# Redesigning a minibinder against ExbD

The target was the biopolymer transport protein ExbD, or possibly one domain of it, from an unclassified Janthinobacterium. Its binding site spanned helices, neighboring strands and loops, including the C-terminal tail.

Target sequence: MFTIKAIIKDDVNVQIDGKNFTSRQEIVNKLSNLLKNYPDAALHIEADSNVYFRAIGNIIYASQQVGVPKKNISITTPEGSIFK

Starting binder, 94 residues: MKFVLVELPKEVSKLIPKSLIKSIFKGSPVYIAKDNKDFVTLLIPLPEKLIEIAGISEKDIAEEIKNIFKFIASLKLDDKELLDKIKVEIIDEQ

Predicted structure:
Amino acid sequence: MFTIKAIIKDDVNVQIDGKNFTSRQEIVNKLSNLLKNYPDAALHIEADSNVYFRAIGNIIYASQQVGVPKKNISITTPEGSIFK
Amino acid sequence: MKFVLVELPKEVSKLIPKSLIKSIFKGSPVYIAKDNKDFVTLLIPLPEKLIEIAGISEKDIAEEIKNIFKFIASLKLDDKELLDKIKVEIIDEQ
Repeated sequence: MFTIKAIIKDDVNVQIDGKNFTSRQEIVNKLSNLLKNYPDAALHIEADSNVYFRAIGNIIYASQQVGVPKKNISITTPEGSIFK
Repeated sequence: MKFVLVELPKEVSKLIPKSLIKSIFKGSPVYIAKDNKDFVTLLIPLPEKLIEIAGISEKDIAEEIKNIFKFIASLKLDDKELLDKIKVEIIDEQ
């Protein structure tokens, strides 16, 4: 199973495949292209401990827009899974 | 000073860790304003500099924060009626 890792370390940037994105549309385009090749890919979101809702909101929006199944989405922080 | 006021159904509040809430608000403290058998109400400081960084209206900030909490809870809870009870607003306190 292919895993898309989205890394958030500041207020606005979402990093995917080593490239930073600040625009919702750019993230939608990136995920859409990845899902073309890997339609059942997992999306793993890693948020640093001192970030802001805007970047997280952008990756969440994009995942819903392109149709990443919720069962394939996980979110973690430095303190572990959001469900601990 | 501005605050984010979040009202979460009790079952939803168990699915959203305080560490994630602090993380997405620049490490801000999370105060519990009310905690009863049905709801938890959270109060989160939102300095003006952070409002400016968002680049959207306060109403849109509240709506986006609400959608984030709904999404995170929906990863574990498949109850649309309960998730729709999440309320977020930005309030001004002296």

Structures and outcomes here were all computed, so each verdict reflects a predicted interface rather than an experiment. Every round altered the best binder so far, called the working design.

## Round 1: E64K

E64K lowered predicted affinity sharply. In binder helix 3, E64 had formed salt bridges with target R24 and R54 and packed against target F53. Lysine yielded no reliable complex, plausibly because it brought a positive charge toward two arginines. The change was dropped.

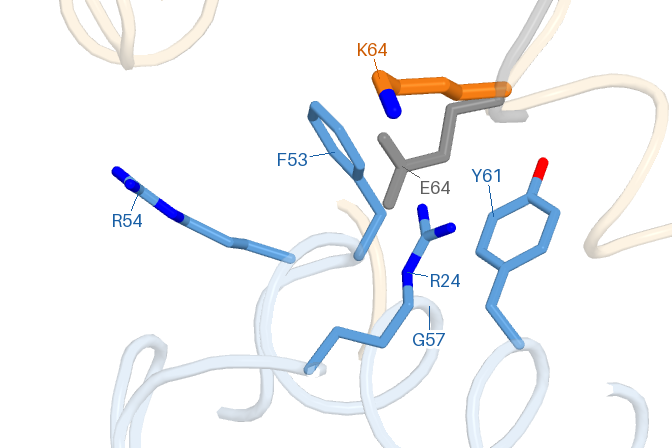
E64K near target R24, F53 and R54, with the old side chain gray, the new one orange and target residues blue. Here and below, any dashes link polar atoms that lie close in one sampled model; only those that persist from model to model count as bonds in the text.

## Round 2: I61D

With I61D, predicted affinity was essentially unchanged. This helix 3 position still touched target F53, and aspartate added a salt bridge to target R54. However, binder L50 and I53 lost contacts with target Y52, perhaps offsetting the gain. Isoleucine stayed.

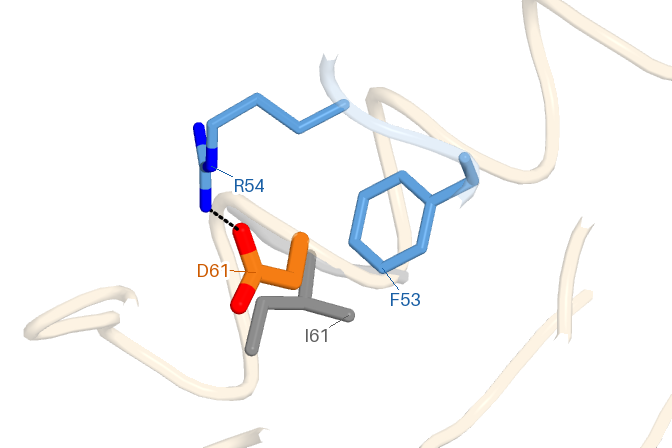
I61D beside target F53 and R54.

## Round 3: L20F

Predicted affinity rose with L20F, which was kept. Both side chains, in helix 2, rested on target I82. Binder I72 now reached that residue too, although binder S23 lost its hydrogen bond to the backbone of target D48. The larger ring probably filled this hydrophobic region more fully.

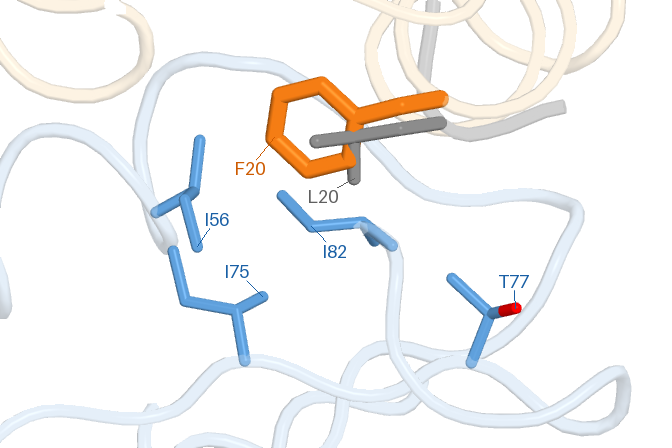
L20F among target I56, I75, T77 and I82.

## Round 4: S23A + I56W

S23A + I56W ranked higher and became the working design. In helix 2, alanine preserved serine's packing on target S49 and backbone hydrogen bond with target V51. Binder loop position 56 switched from target R54 to R24, and binder I53 moved onto target R54. Tryptophan can pack well against arginine, but neither change was tested alone.

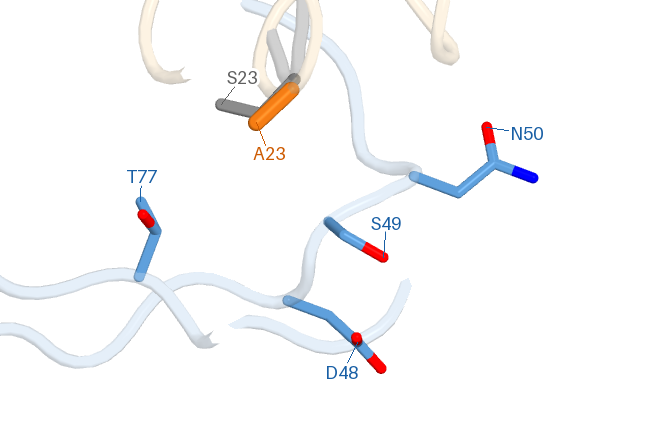
S23A near target D48, S49, N50 and T77.

## Round 5: F71M

F71M made predicted affinity fall steeply and was discarded. From helix 3, F71 had lain against target I60, Q64 and I73. With methionine, the model could not place the binder confidently, suggesting that a flexible hydrophobic chain was a poor substitute for the flat ring.

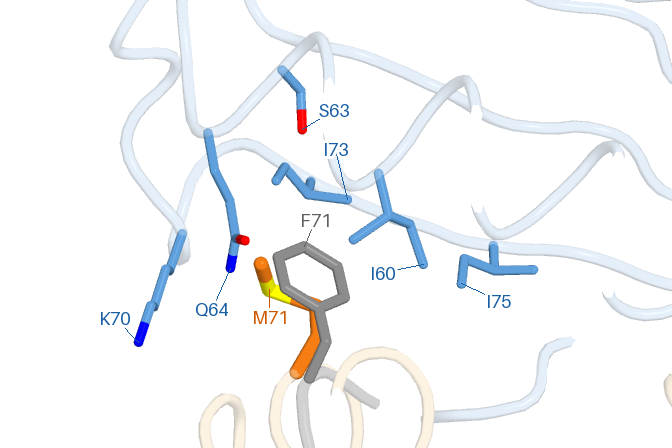
F71M near target I60, Q64 and I73.

## Round 6: S19T + F71M

The pair S19T + F71M ranked far lower and was set aside. Binder S19, in helix 2, had touched target E79, but no dependable arrangement emerged for the variant. F71M had done as much alone, so threonine evidently offered no rescue.

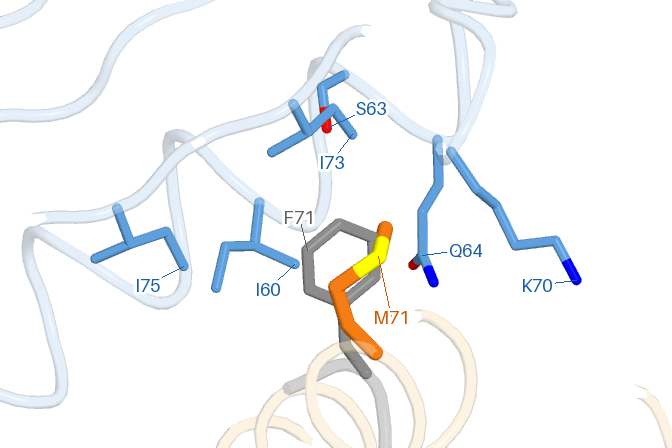
F71M with target I60, Q64, K70 and I73.

## Round 7: F20Y

Predicted affinity was much lower after F20Y. The ring left target I82 for I75 and T77, and binder A23 lost its backbone hydrogen bond with target V51. The added hydroxyl may have been hard to accommodate in these largely nonpolar surroundings. Phenylalanine remained.

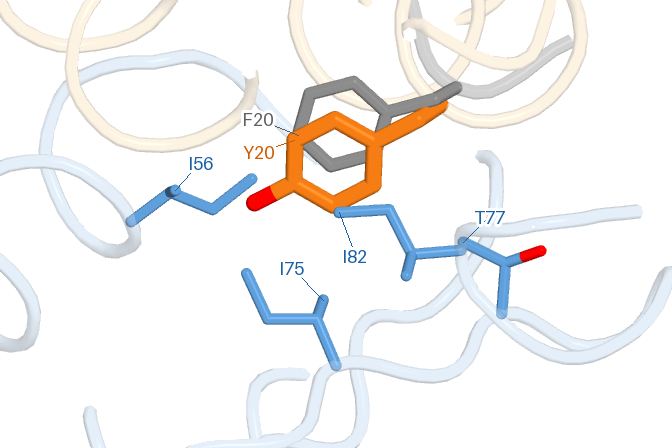
F20Y beside target I75, T77 and I82.

## Round 8: E64D + L75F

Together, E64D + L75F decreased predicted affinity greatly and were rejected. In helix 3, the shorter aspartate kept the salt bridge to target R24 but no longer reached target F53. F75 added target I73 to leucine's contacts with K70 and F83, while binder S74 lost its hydrogen bond to target K70. Either change could have been responsible.

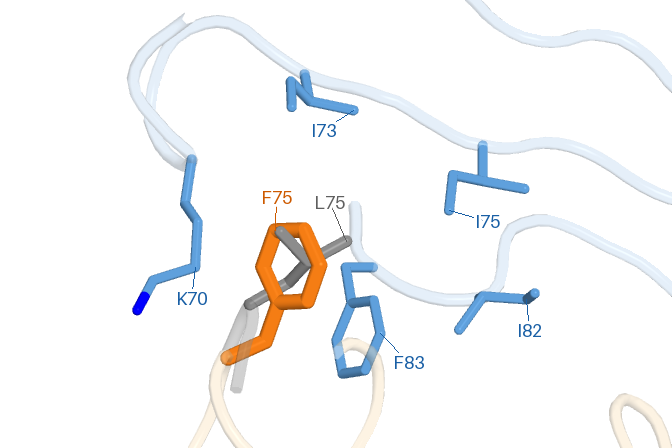
L75F near target K70, I73 and F83.

## Round 9: I68V + F71Y

I68V + F71Y ranked well below the working design, which stood. Binder I68, in helix 3, had covered target F53, G57 and I60, whereas the smaller valine reached only F53. Tyrosine kept target I60 but traded Q64 and I73 for Y61. Both changes disturbed packing along the target helix, and their effects could not be separated.

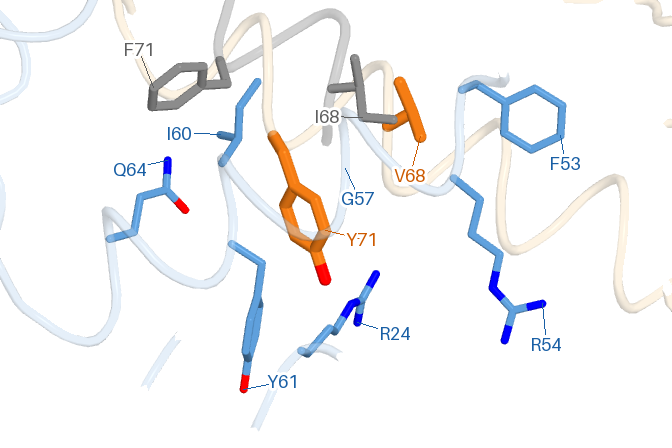
I68V + F71Y facing target F53, G57, I60, Y61 and Q64.

## Round 10: L15K

Predicted affinity decreased with L15K, so leucine was retained. In helix 1, leucine had only grazed target I82, and lysine merely brushed target F83. Binder I72 lost its contact with target I82, but these small differences did not clearly explain the result.

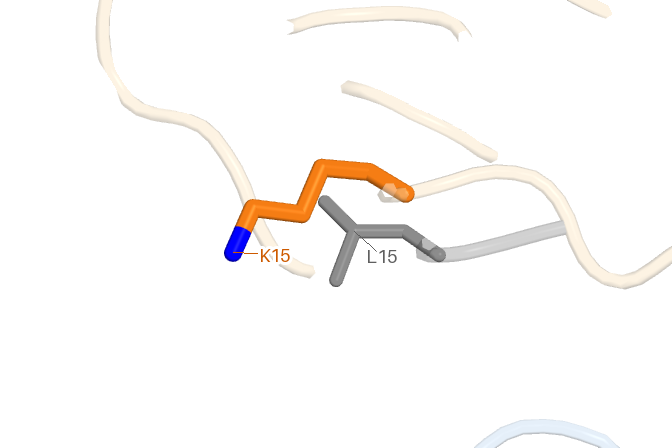
L15K, with no target residue near enough to draw.

## Round 11: F25I + E64L

F25I + E64L brought a large fall in predicted affinity and went no further. Binder loop residue F25 and E64 had both packed on target F53, and the variant had no trustworthy bound structure. Leucine could not form the salt bridge to target R24, though losing the ring at 25 may also have mattered.

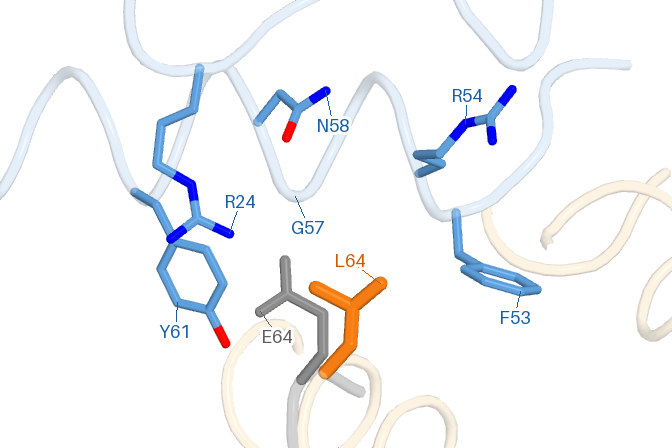
E64L near target R24, F53 and R54.

## Round 12: E64S

E64S ranked much lower and was not adopted. Serine still touched target F53 but gave up the salt bridge to target R24. Contacts of binder I53, I72 and S74 also disappeared, suggesting that the charged pair helped position the wider interface.

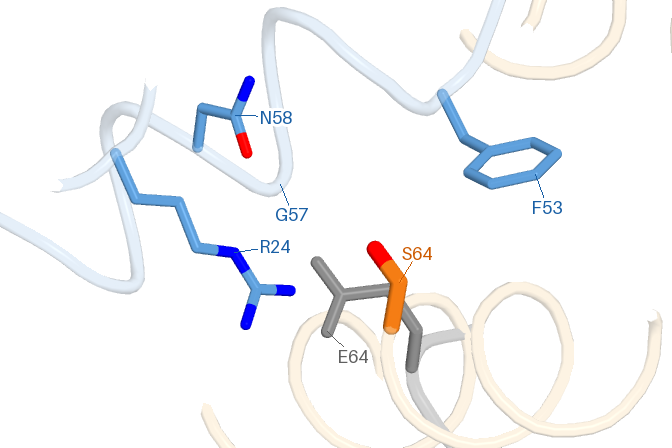
E64S beside target R24 and F53.

## Round 13: W56D + I72R

For W56D + I72R, predicted affinity was far lower, and neither was kept. Aspartate replaced tryptophan's packing on target R24 with a salt bridge to target R54. In helix 3, position 72 shifted from target I82 to F83, while binder P17 lost target I82 and binder I68 lost target I60. The new charge pairing apparently could not compensate for the lost packing.

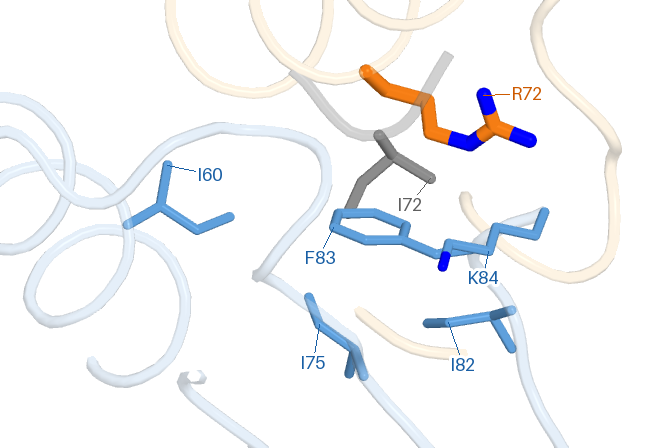
I72R near target I82, F83 and K84.

## Round 14: I53E + I65F

Predicted affinity fell with I53E + I65F, leaving the working design intact. Binder loop residue I53 had rested on target F53 and R54, but glutamate found no stable partner. F65, in helix 3, touched target F53 as isoleucine had. Binder K26 lost both its salt bridge to target D11 and its backbone bond with target V51, a plausible cost attributable to neither change alone.

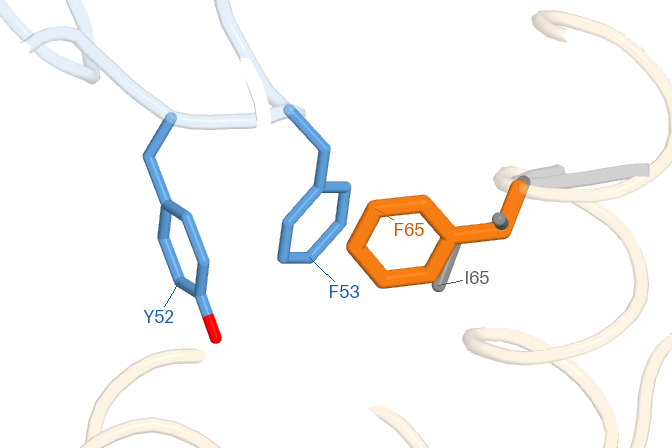
I65F beside target Y52 and F53.

## Round 15: A23G + F71R

A23G + F71R ranked far lower and was abandoned. The binder's placement became uncertain, so new contacts could not be read. Glycine removed the methyl near target S49 and may have loosened helix 2, while arginine put a charge where F71 had met target I60 and I73.

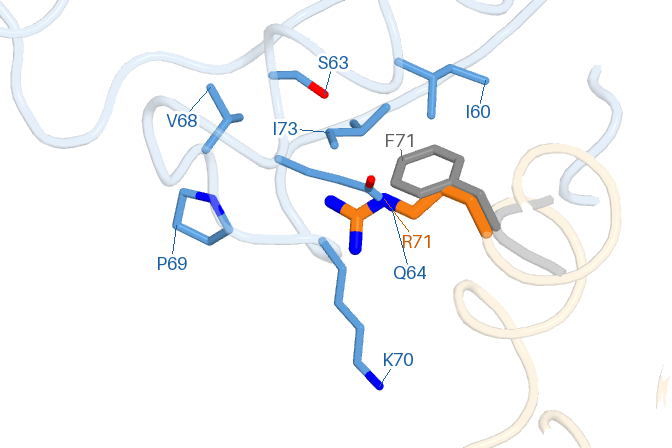
F71R near target I60, Q64 and I73.

## Round 16: E64Y

With E64Y, predicted affinity decreased sharply, and glutamate stayed. Tyrosine packed on target F53, R54, G57 and Y61 and hydrogen bonded to target N58 and the R54 backbone. Yet the salt bridge to target R24 was gone, and the broader contact seemingly could not replace it.

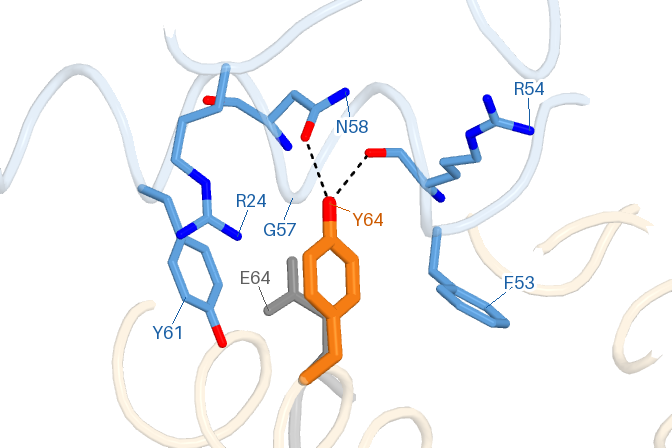
E64Y among target R24, F53, R54, N58 and Y61.

## Round 17: P17V

P17V increased predicted affinity greatly and was kept. In the loop before helix 2, proline had touched only target I82. Valine packed on target I82, F83 and K84 and formed a backbone hydrogen bond with I82. Binder L15 also gained packing on target F83 and a backbone bond with target K84. Unlike proline, valine has a backbone NH and favors extended conformations, which probably let this segment pair with the target's tail.

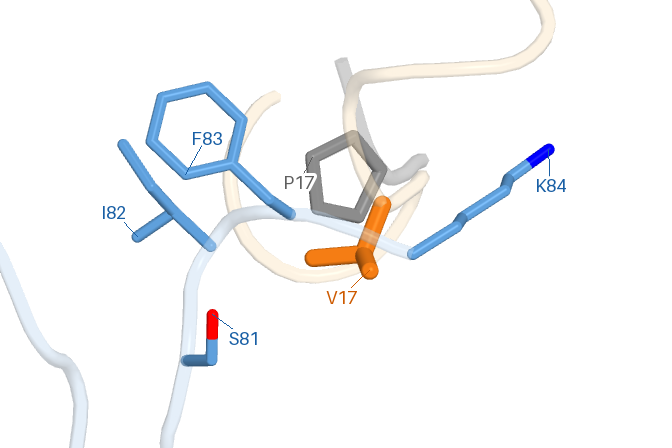
P17V alongside target S81, I82, F83 and K84.

## The resulting design

The best design carried P17V + L20F + S23A + I56W. It ranked far higher than the starting binder and had a confidently predicted interface.

Final sequence: MKFVLVELPKEVSKLIVKSFIKAIFKGSPVYIAKDNKDFVTLLIPLPEKLIEIAGWSEKDIAEEIKNIFKFIASLKLDDKELLDKIKVEIIDEQ

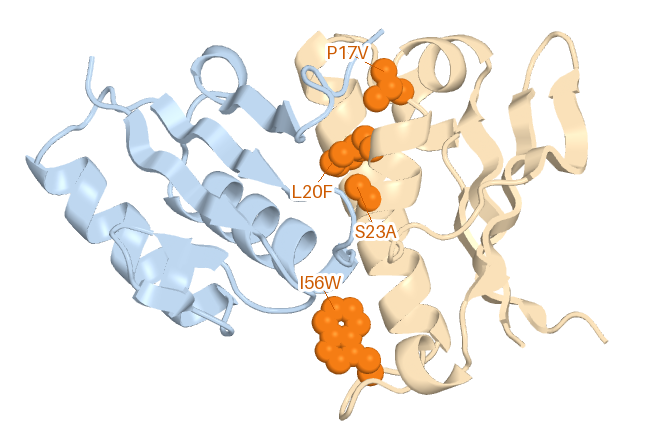
The final complex, with the target pale blue, the binder pale orange and side chains that differ from the start as orange spheres.

## What this target wants from a binder

At the target's tail, the predictions favored backbone pairing through binder L15 and V17, with hydrophobic cover for target I82 and F83 from those residues, F20, I72 and L75. Phenylalanine at 20 ranked above both leucine and tyrosine.

Along the target helix, they favored binder F71 against target I60, Q64 and I73, and binder E64 bridging to target R24. Every variant altering either position ranked far lower, although several carried a second change. Binder I53, I61, I65 and I68 surrounded target F53, with position 61 also tolerating aspartate.

Binder A23, I24 and K26 supplied backbone bonds to target V51 and F53, and K26 paired with target D11. A23 and W56 were favored only as a pair, and W56 was not among the final contacts.

The predictions argued against removing the charge at 64, replacing the ring at 71, adding a hydroxyl at 20 or placing lysine at 15. Extra contacts or new salt bridges did not raise predicted affinity by themselves.